# Fitting a nanobody to an HxlR-type helix-turn-helix protein

The target is a bacterial HTH hxlR-type domain-containing protein, or possibly one domain of it: MTPTERDYRQQEAFHRLTDVLRCKWTVAVLDALGQGINRPGQILRALPGLTTKVLYERVHKLERYGLVVRRAYPELPPRVEYELTERGQQLIELIRQMRAFAQAWVDEVAEDASFTEK

The starting binder is a nanobody (VHH): EVQLAESGGGLVEPGGSLRLSCAASGRTIDDYFLGWGRQAPGKQRELVATIYPDGRPFYVDSVKGRFTISRDNAKNTVYLQMNSLKPEDTAVYYCNARHVLSDSAEDISWGQGTQVTVSS

The site on the target combines helical residues (P40, G41, Q42, L44, R45, T52, Y56, H60, E63), strand residues (R70, A72, Y73, V80) and a proline-rich loop from P74 to P78. The binder's CDR1 and CDR2 loops reach from target T52 and Y56 across to the strands. Its CDR3 meets target L44 and R45, and all three CDRs join the framework in touching the proline-rich loop.

Numbering is sequential along each chain and follows no antibody scheme. All structures and binding effects here are computed, and none has been measured. Each mutant is made from the template, meaning the best design so far, and compared with it.

## CDR1 and CDR2 at the helices and strands

Problem: Binder Y52 in CDR2 rests against target V80. What does Y52V do?

Solution: Computed binding goes down sharply, and the template stays. The mutant has no reliable pose to inspect. Valine branches close to the backbone and lacks a polar tip, and either feature might suit this spot poorly.

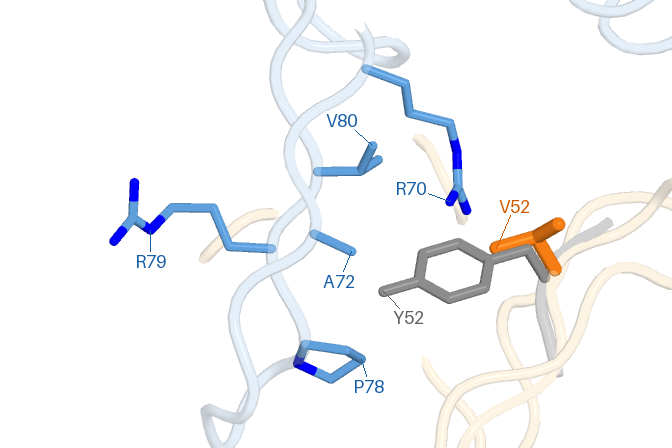
Y52V laid onto the template's pose near target R70, A72 and V80, with the old side chain gray, the new one orange and target residues blue. Throughout, dashed lines are the polar contacts of just the one model drawn; the discussion ignores those that don't recur across predictions.

Problem: How does D31Y in CDR1 fare?

Solution: It is predicted to bind far more weakly. Binder D31 touches target T52 and hydrogen bonds to it, whereas the mutant cannot be placed with confidence. A bulky ring probably cannot reproduce that close polar contact.

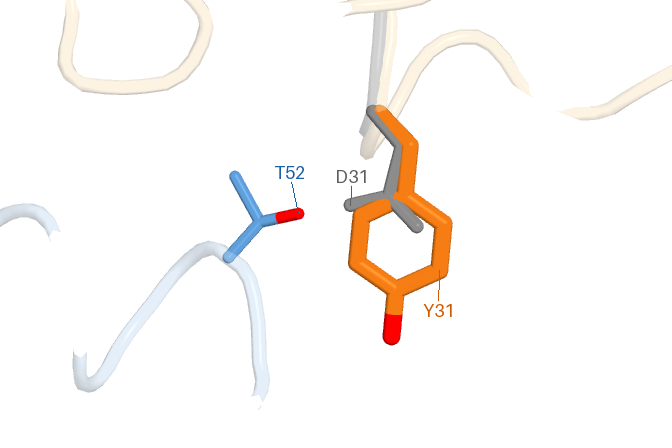
D31Y laid onto the template's pose beside target T52.

Problem: What happens with the larger aromatic ring of Y52W?

Solution: The substitution is predicted to be very harmful. No dependable pose shows whether the contact with target V80 survives. Being aromatic is evidently not enough at binder position 52, and tryptophan may simply be too large.

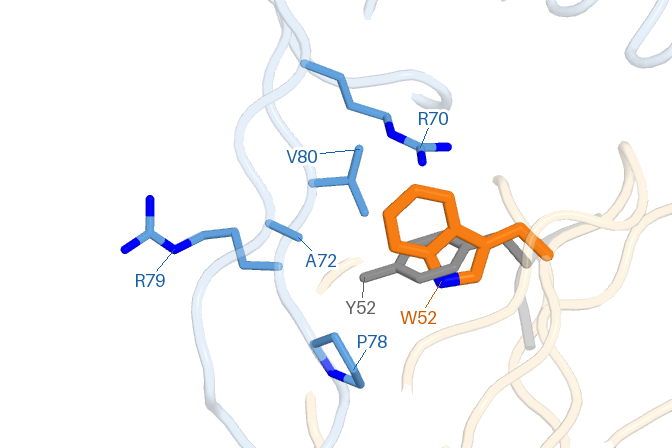
Y52W with target R70, A72, P78 and V80.

Problem: Binder D54 lies against target Y56. What follows from D54N?

Solution: This is predicted to destabilize the complex severely, leaving its geometry uncertain. Asparagine keeps nearly the shape of aspartate but is neutral, which suggests that the negative charge matters. The contact with target Y56 alone does not explain so large a loss.

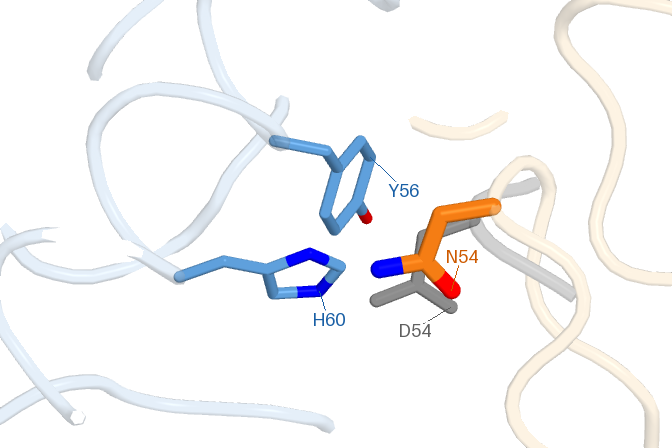
D54N laid onto the template's pose near target Y56 and H60.

Problem: What is the effect of P53K in CDR2?

Solution: Much weaker binding is predicted. Binder P53 sits against the ring of target Y56, and the mutant finds no convincing pose. A flexible, charged lysine may sacrifice both that compact contact and the turn that proline shapes.

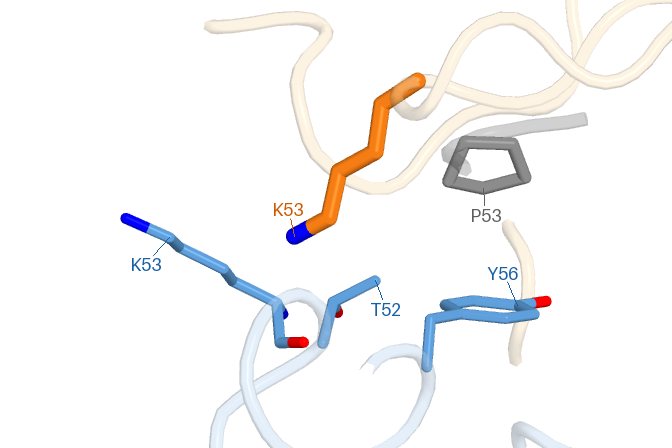
Binder P53K laid onto the template's pose near target T52, K53 and Y56.

## CDR3 contacts and the surroundings of target R70

Problem: V100L and I108F enlarge two hydrophobic side chains in CDR3. What results?

Solution: Computed binding is about the same, so neither is kept. Binder L100 adds target P40 and T52 to its L44 contact, and F108 adds target L76 and P78 to P77. Elsewhere, binder D54 gains a salt bridge to target R70. A broader footprint need not improve the prediction.

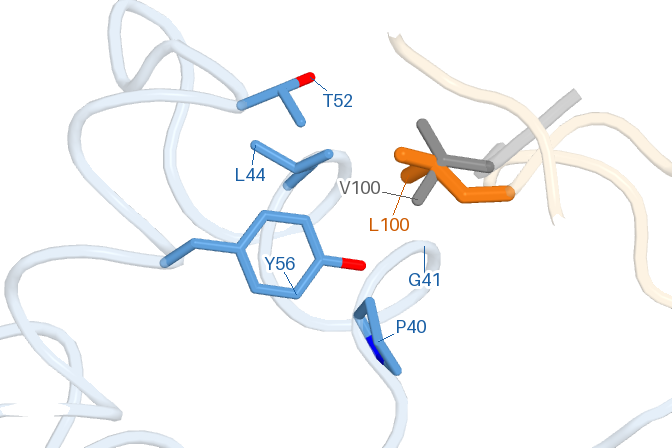
V100L with target P40, L44 and T52.

Problem: How does the small polar side chain of D54S perform?

Solution: It is predicted to bind far more weakly, with no trustworthy pose. Like asparagine, serine removes the charge beside target Y56. Since binder D54 can reach target R70 in the previous mutant, a lost attraction to that arginine is plausible.

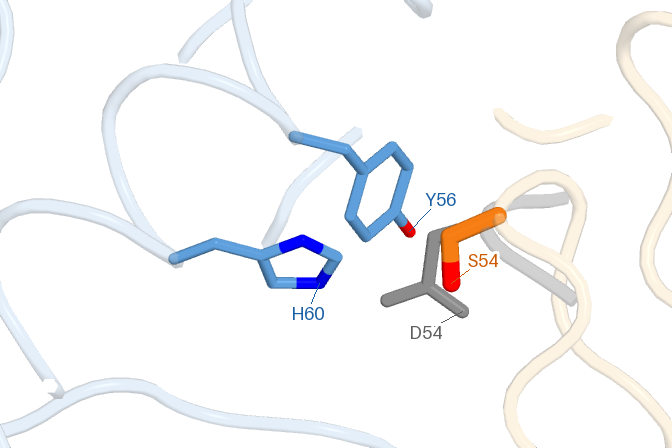
D54S laid onto the template's pose near target Y56 and H60.

Problem: Binder R56 forms a salt bridge with target E63 but also lies against the positive target R70. What does R56W do?

Solution: It is predicted to be harmless but no better, and the template stands. Tryptophan gives up the salt bridge and covers target R70 and A72, while binder D54 pairs with R70. Relief from the like-charge contact may offset the lost attraction.

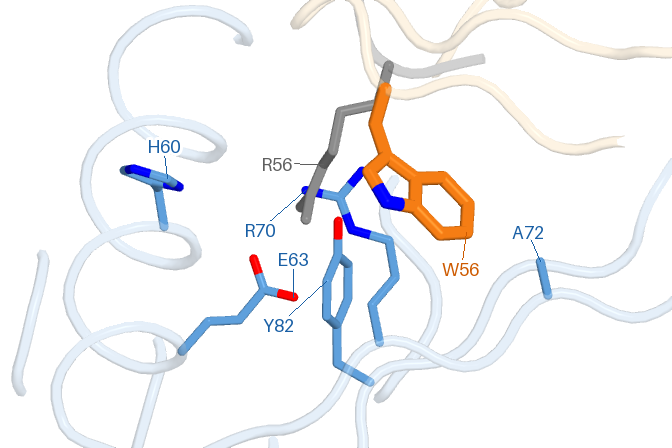
R56W with target E63, R70 and A72.

Problem: What about R56Y?

Solution: Computed binding hardly moves, and arginine stays. The new tyrosine leans on target R70 without bridging to E63, and binder D54 again pairs with R70. The same trade seems to apply.

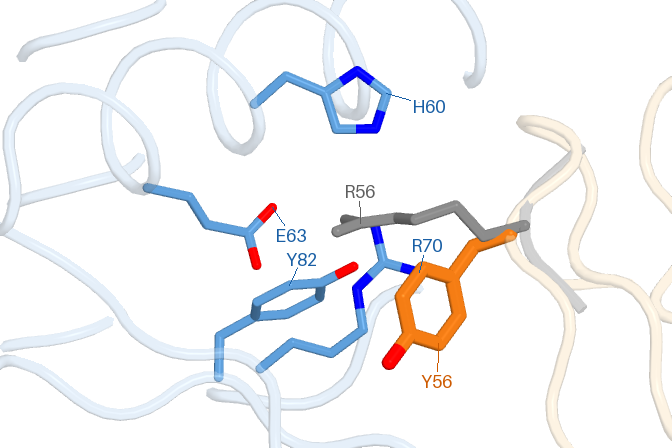
Binder R56Y with target H60, E63 and R70.

Problem: What does a positive charge do at binder position 52, as in Y52K?

Solution: It is predicted to destabilize the complex greatly. Tyrosine's contact with target V80 gives way to an unresolved pose. Repulsion from the nearby target R70 is a reasonable guess at the cause.

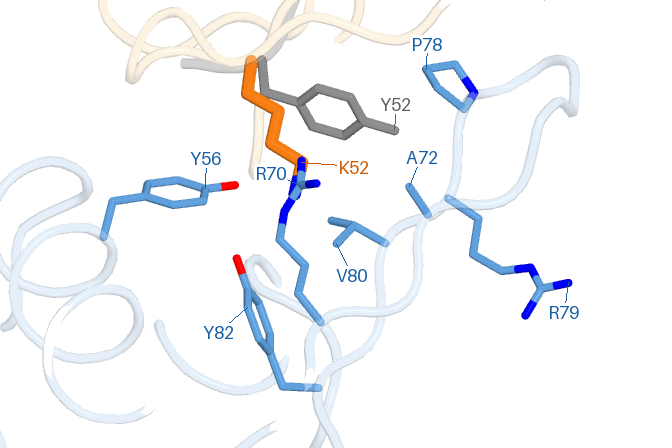
Y52K laid onto the template's pose near target Y56, R70 and V80.

## The proline-rich loop and its neighbors

Problem: Binder R98 in CDR3 touches target P77 and hydrogen bonds to the backbone of P78. How does R98L fare?

Solution: The mutant is predicted to bind more tightly and becomes the template. Leucine loses the hydrogen bond but stays against target P77, while binder L47 gains contact with target E75 and binder F58 with target Y73. Burying a charge is costly, so this nonpolar proline surface probably suits leucine better.

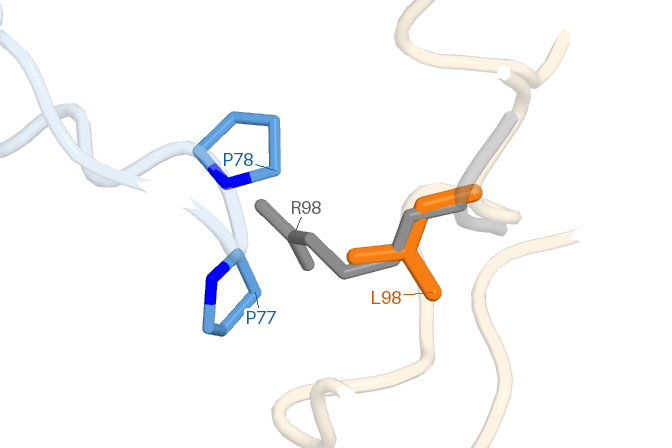
R98L with target P77 and P78.

Problem: What comes of combining A105L and I108W in CDR3?

Solution: Computed binding falls steeply, and the pair is dropped. In the template, binder A105 only grazes target P77, and I108 rests on target L76 and P77. The mutant has no credible pose. Crowding is possible, but neither substitution can be blamed alone.

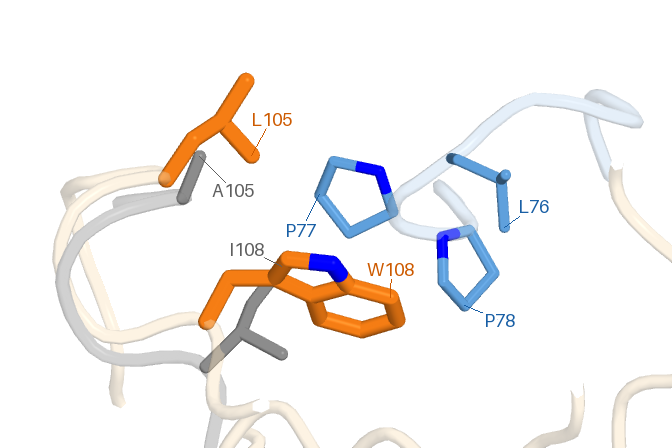
A105L and I108W with target L76, P77 and P78.

Problem: How does the complex respond to D31G with F33I in CDR1?

Solution: The pair is predicted to be harmful. Glycine loses the hydrogen bond to target T52 and scarcely reaches it. Isoleucine keeps phenylalanine's contact with target P78 but loses V80. Either loss could be responsible, and new contacts from binder P53 and V100 to target T52 apparently do not compensate.

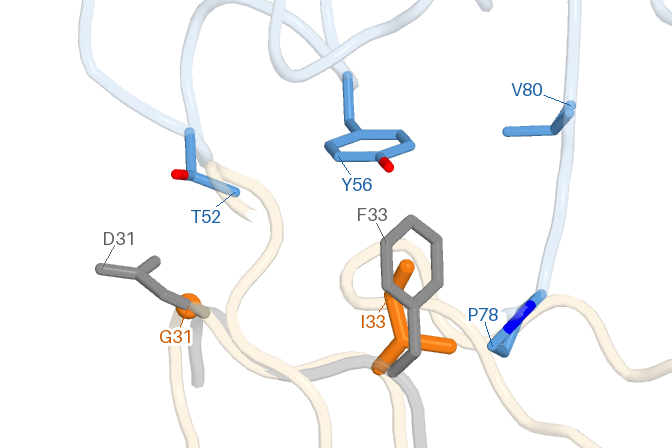
D31G and F33I with target T52, P78 and V80.

Problem: What is the outcome of F33D together with R56G?

Solution: This mutant is predicted to bind much more weakly. Aspartate leaves target P78 and V80 and merely brushes target Y56. Glycine makes no lasting contact, so the salt bridge to target E63 disappears. Losing a hydrophobic contact and a charge pair at once likely explains the drop, though their shares are unknown.

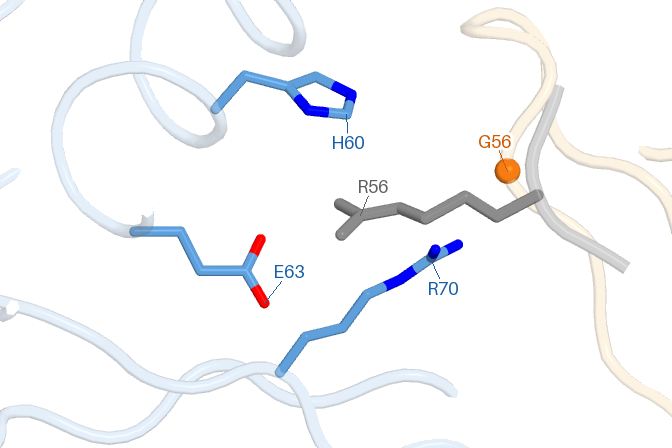
R56G with target H60, E63 and R70.

## From the helical face across to the strands

Problem: Binder L101 in CDR3 lies against target L44. What does L101Q do?

Solution: Computed binding goes up, and L101Q joins R98L in the template. Glutamine keeps both the L44 contact and the backbone hydrogen bond to target R45. Binder V100 gains a backbone-to-backbone hydrogen bond with target G41, binder Y52 meets target R70, and binder P53 meets target T52, while binder L47 leaves target L76. A polar side chain may let CDR3 settle better at this edge.

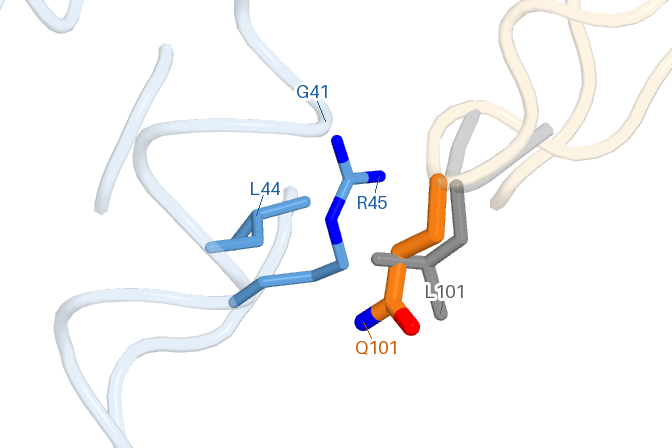
L101Q with target G41, L44 and R45.

Problem: How does P53V, a swap between small nonpolar residues, turn out?

Solution: It is predicted to bind more weakly, so proline stays. Valine holds target Y56 but loses target T52, and binder Y52 slips off target R70. Together with the lysine result, this suggests that proline's ring helps position CDR2.

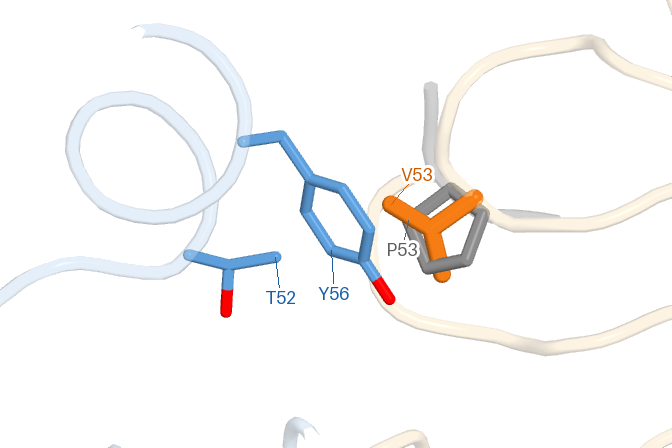
P53V with target T52 and Y56.

Problem: What do V100H and D103S do together?

Solution: They are predicted to destabilize the complex strongly and are not kept. Histidine hydrogen bonds to target T52 and Y56, but the backbone bond to target G41 is gone. Serine forfeits the salt bridge to target R45 and only skims target P77. The new bonds seem not to repay these losses, although the substitutions cannot be judged separately.

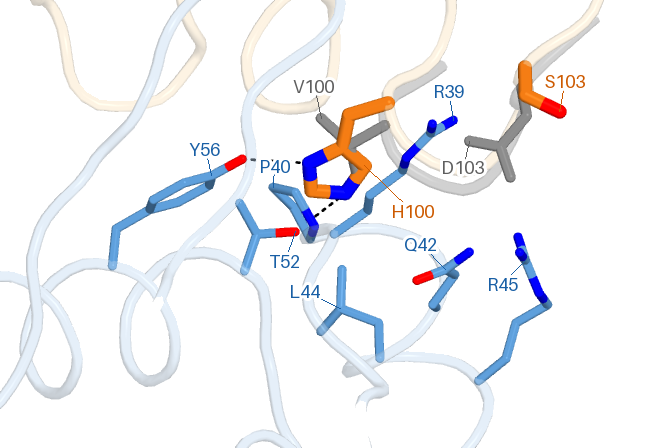
V100H and D103S with target L44, R45, T52 and Y56.

Problem: With R98L and L101Q now in the template, how does D54S behave?

Solution: Once more it is predicted to be very harmful. Aspartate lies against target Y56, while the serine mutant cannot be positioned reliably. The CDR3 substitutions do not appear to relieve the need for this charge.

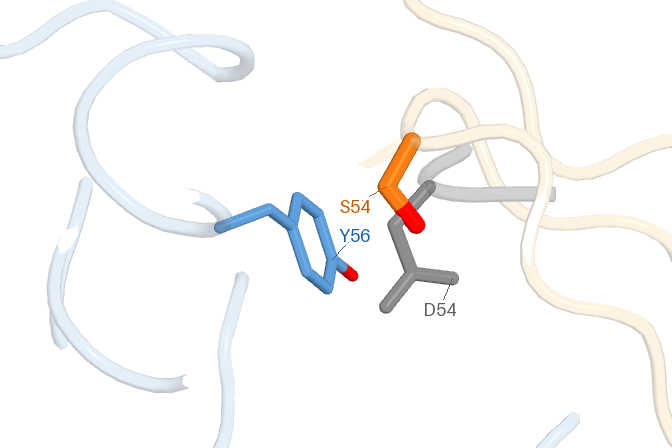
D54S with target Y56.

Problem: What happens when CDR2 takes Y52D and F58V together?

Solution: The pair is predicted to be helpful and enters the template. Where tyrosine rests on target R70 and A72, aspartate forms a salt bridge with R70. Valine keeps phenylalanine's contacts with target A72, Y73 and P74. Binder T50 loses target P78, and binder I108 loses target P77. The salt bridge is a likely contributor, since valine, tryptophan and lysine at position 52 all lack a side-chain oxygen to offer the arginine. Neither substitution is tested alone, however, so the credit belongs to the pair.

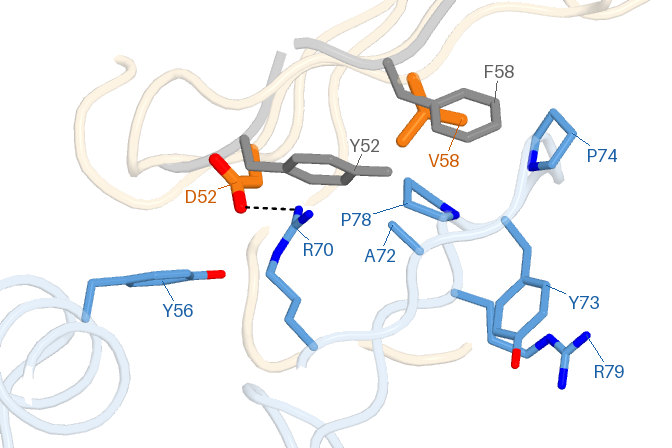
Y52D and F58V with target R70, A72, Y73 and P74.

## The whole interface

The best design carries Y52D, F58V, R98L and L101Q, has a confidently modelled interface, and is predicted to bind far more tightly than the start: EVQLAESGGGLVEPGGSLRLSCAASGRTIDDYFLGWGRQAPGKQRELVATIDPDGRPVYVDSVKGRFTISRDNAKNTVYLQMNSLKPEDTAVYYCNALHVQSDSAEDISWGQGTQVTVSS

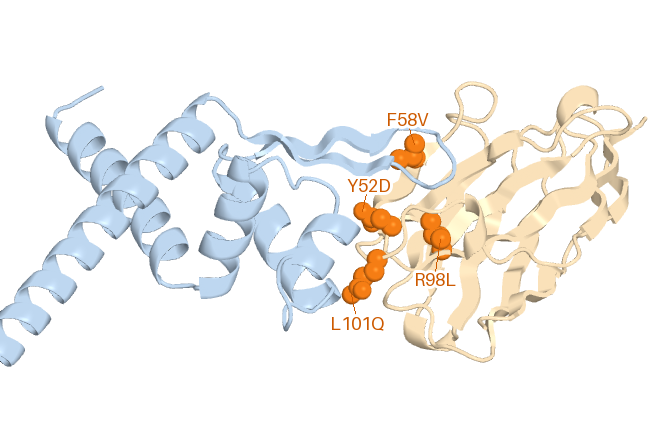
The final complex, with the target pale blue, the binder pale orange and the side chains that differ from the start as orange spheres.

Around target R70 and Y56, the predictions favor an acidic CDR2 with a rigid turn: binder D52 (tested with V58), P53 and D54. Binder position 56 is more tolerant, accepting either an arginine that pairs with target E63 or an aromatic ring against target R70.

Along the proline-rich loop, they favor nonpolar cover. Binder F33 lies on target P78 and V80, binder L98 and A105 on target P77, and binder I108 and W110 on target L76. At the helices, the favored design keeps polar links: binder D31 to target T52, the backbones of binder V100 and Q101 to target G41 and R45, and binder D103 to target R45.

The predictions argue against neutralizing binder D54, replacing P53, putting tyrosine at position 31, or putting valine, tryptophan or lysine at position 52. Paired substitutions also warn, less specifically, against giving up binder F33 or D103 and against enlarging positions 105 and 108 together. Across this site, matched charge and shape appear to count for more in computed binding than added bulk.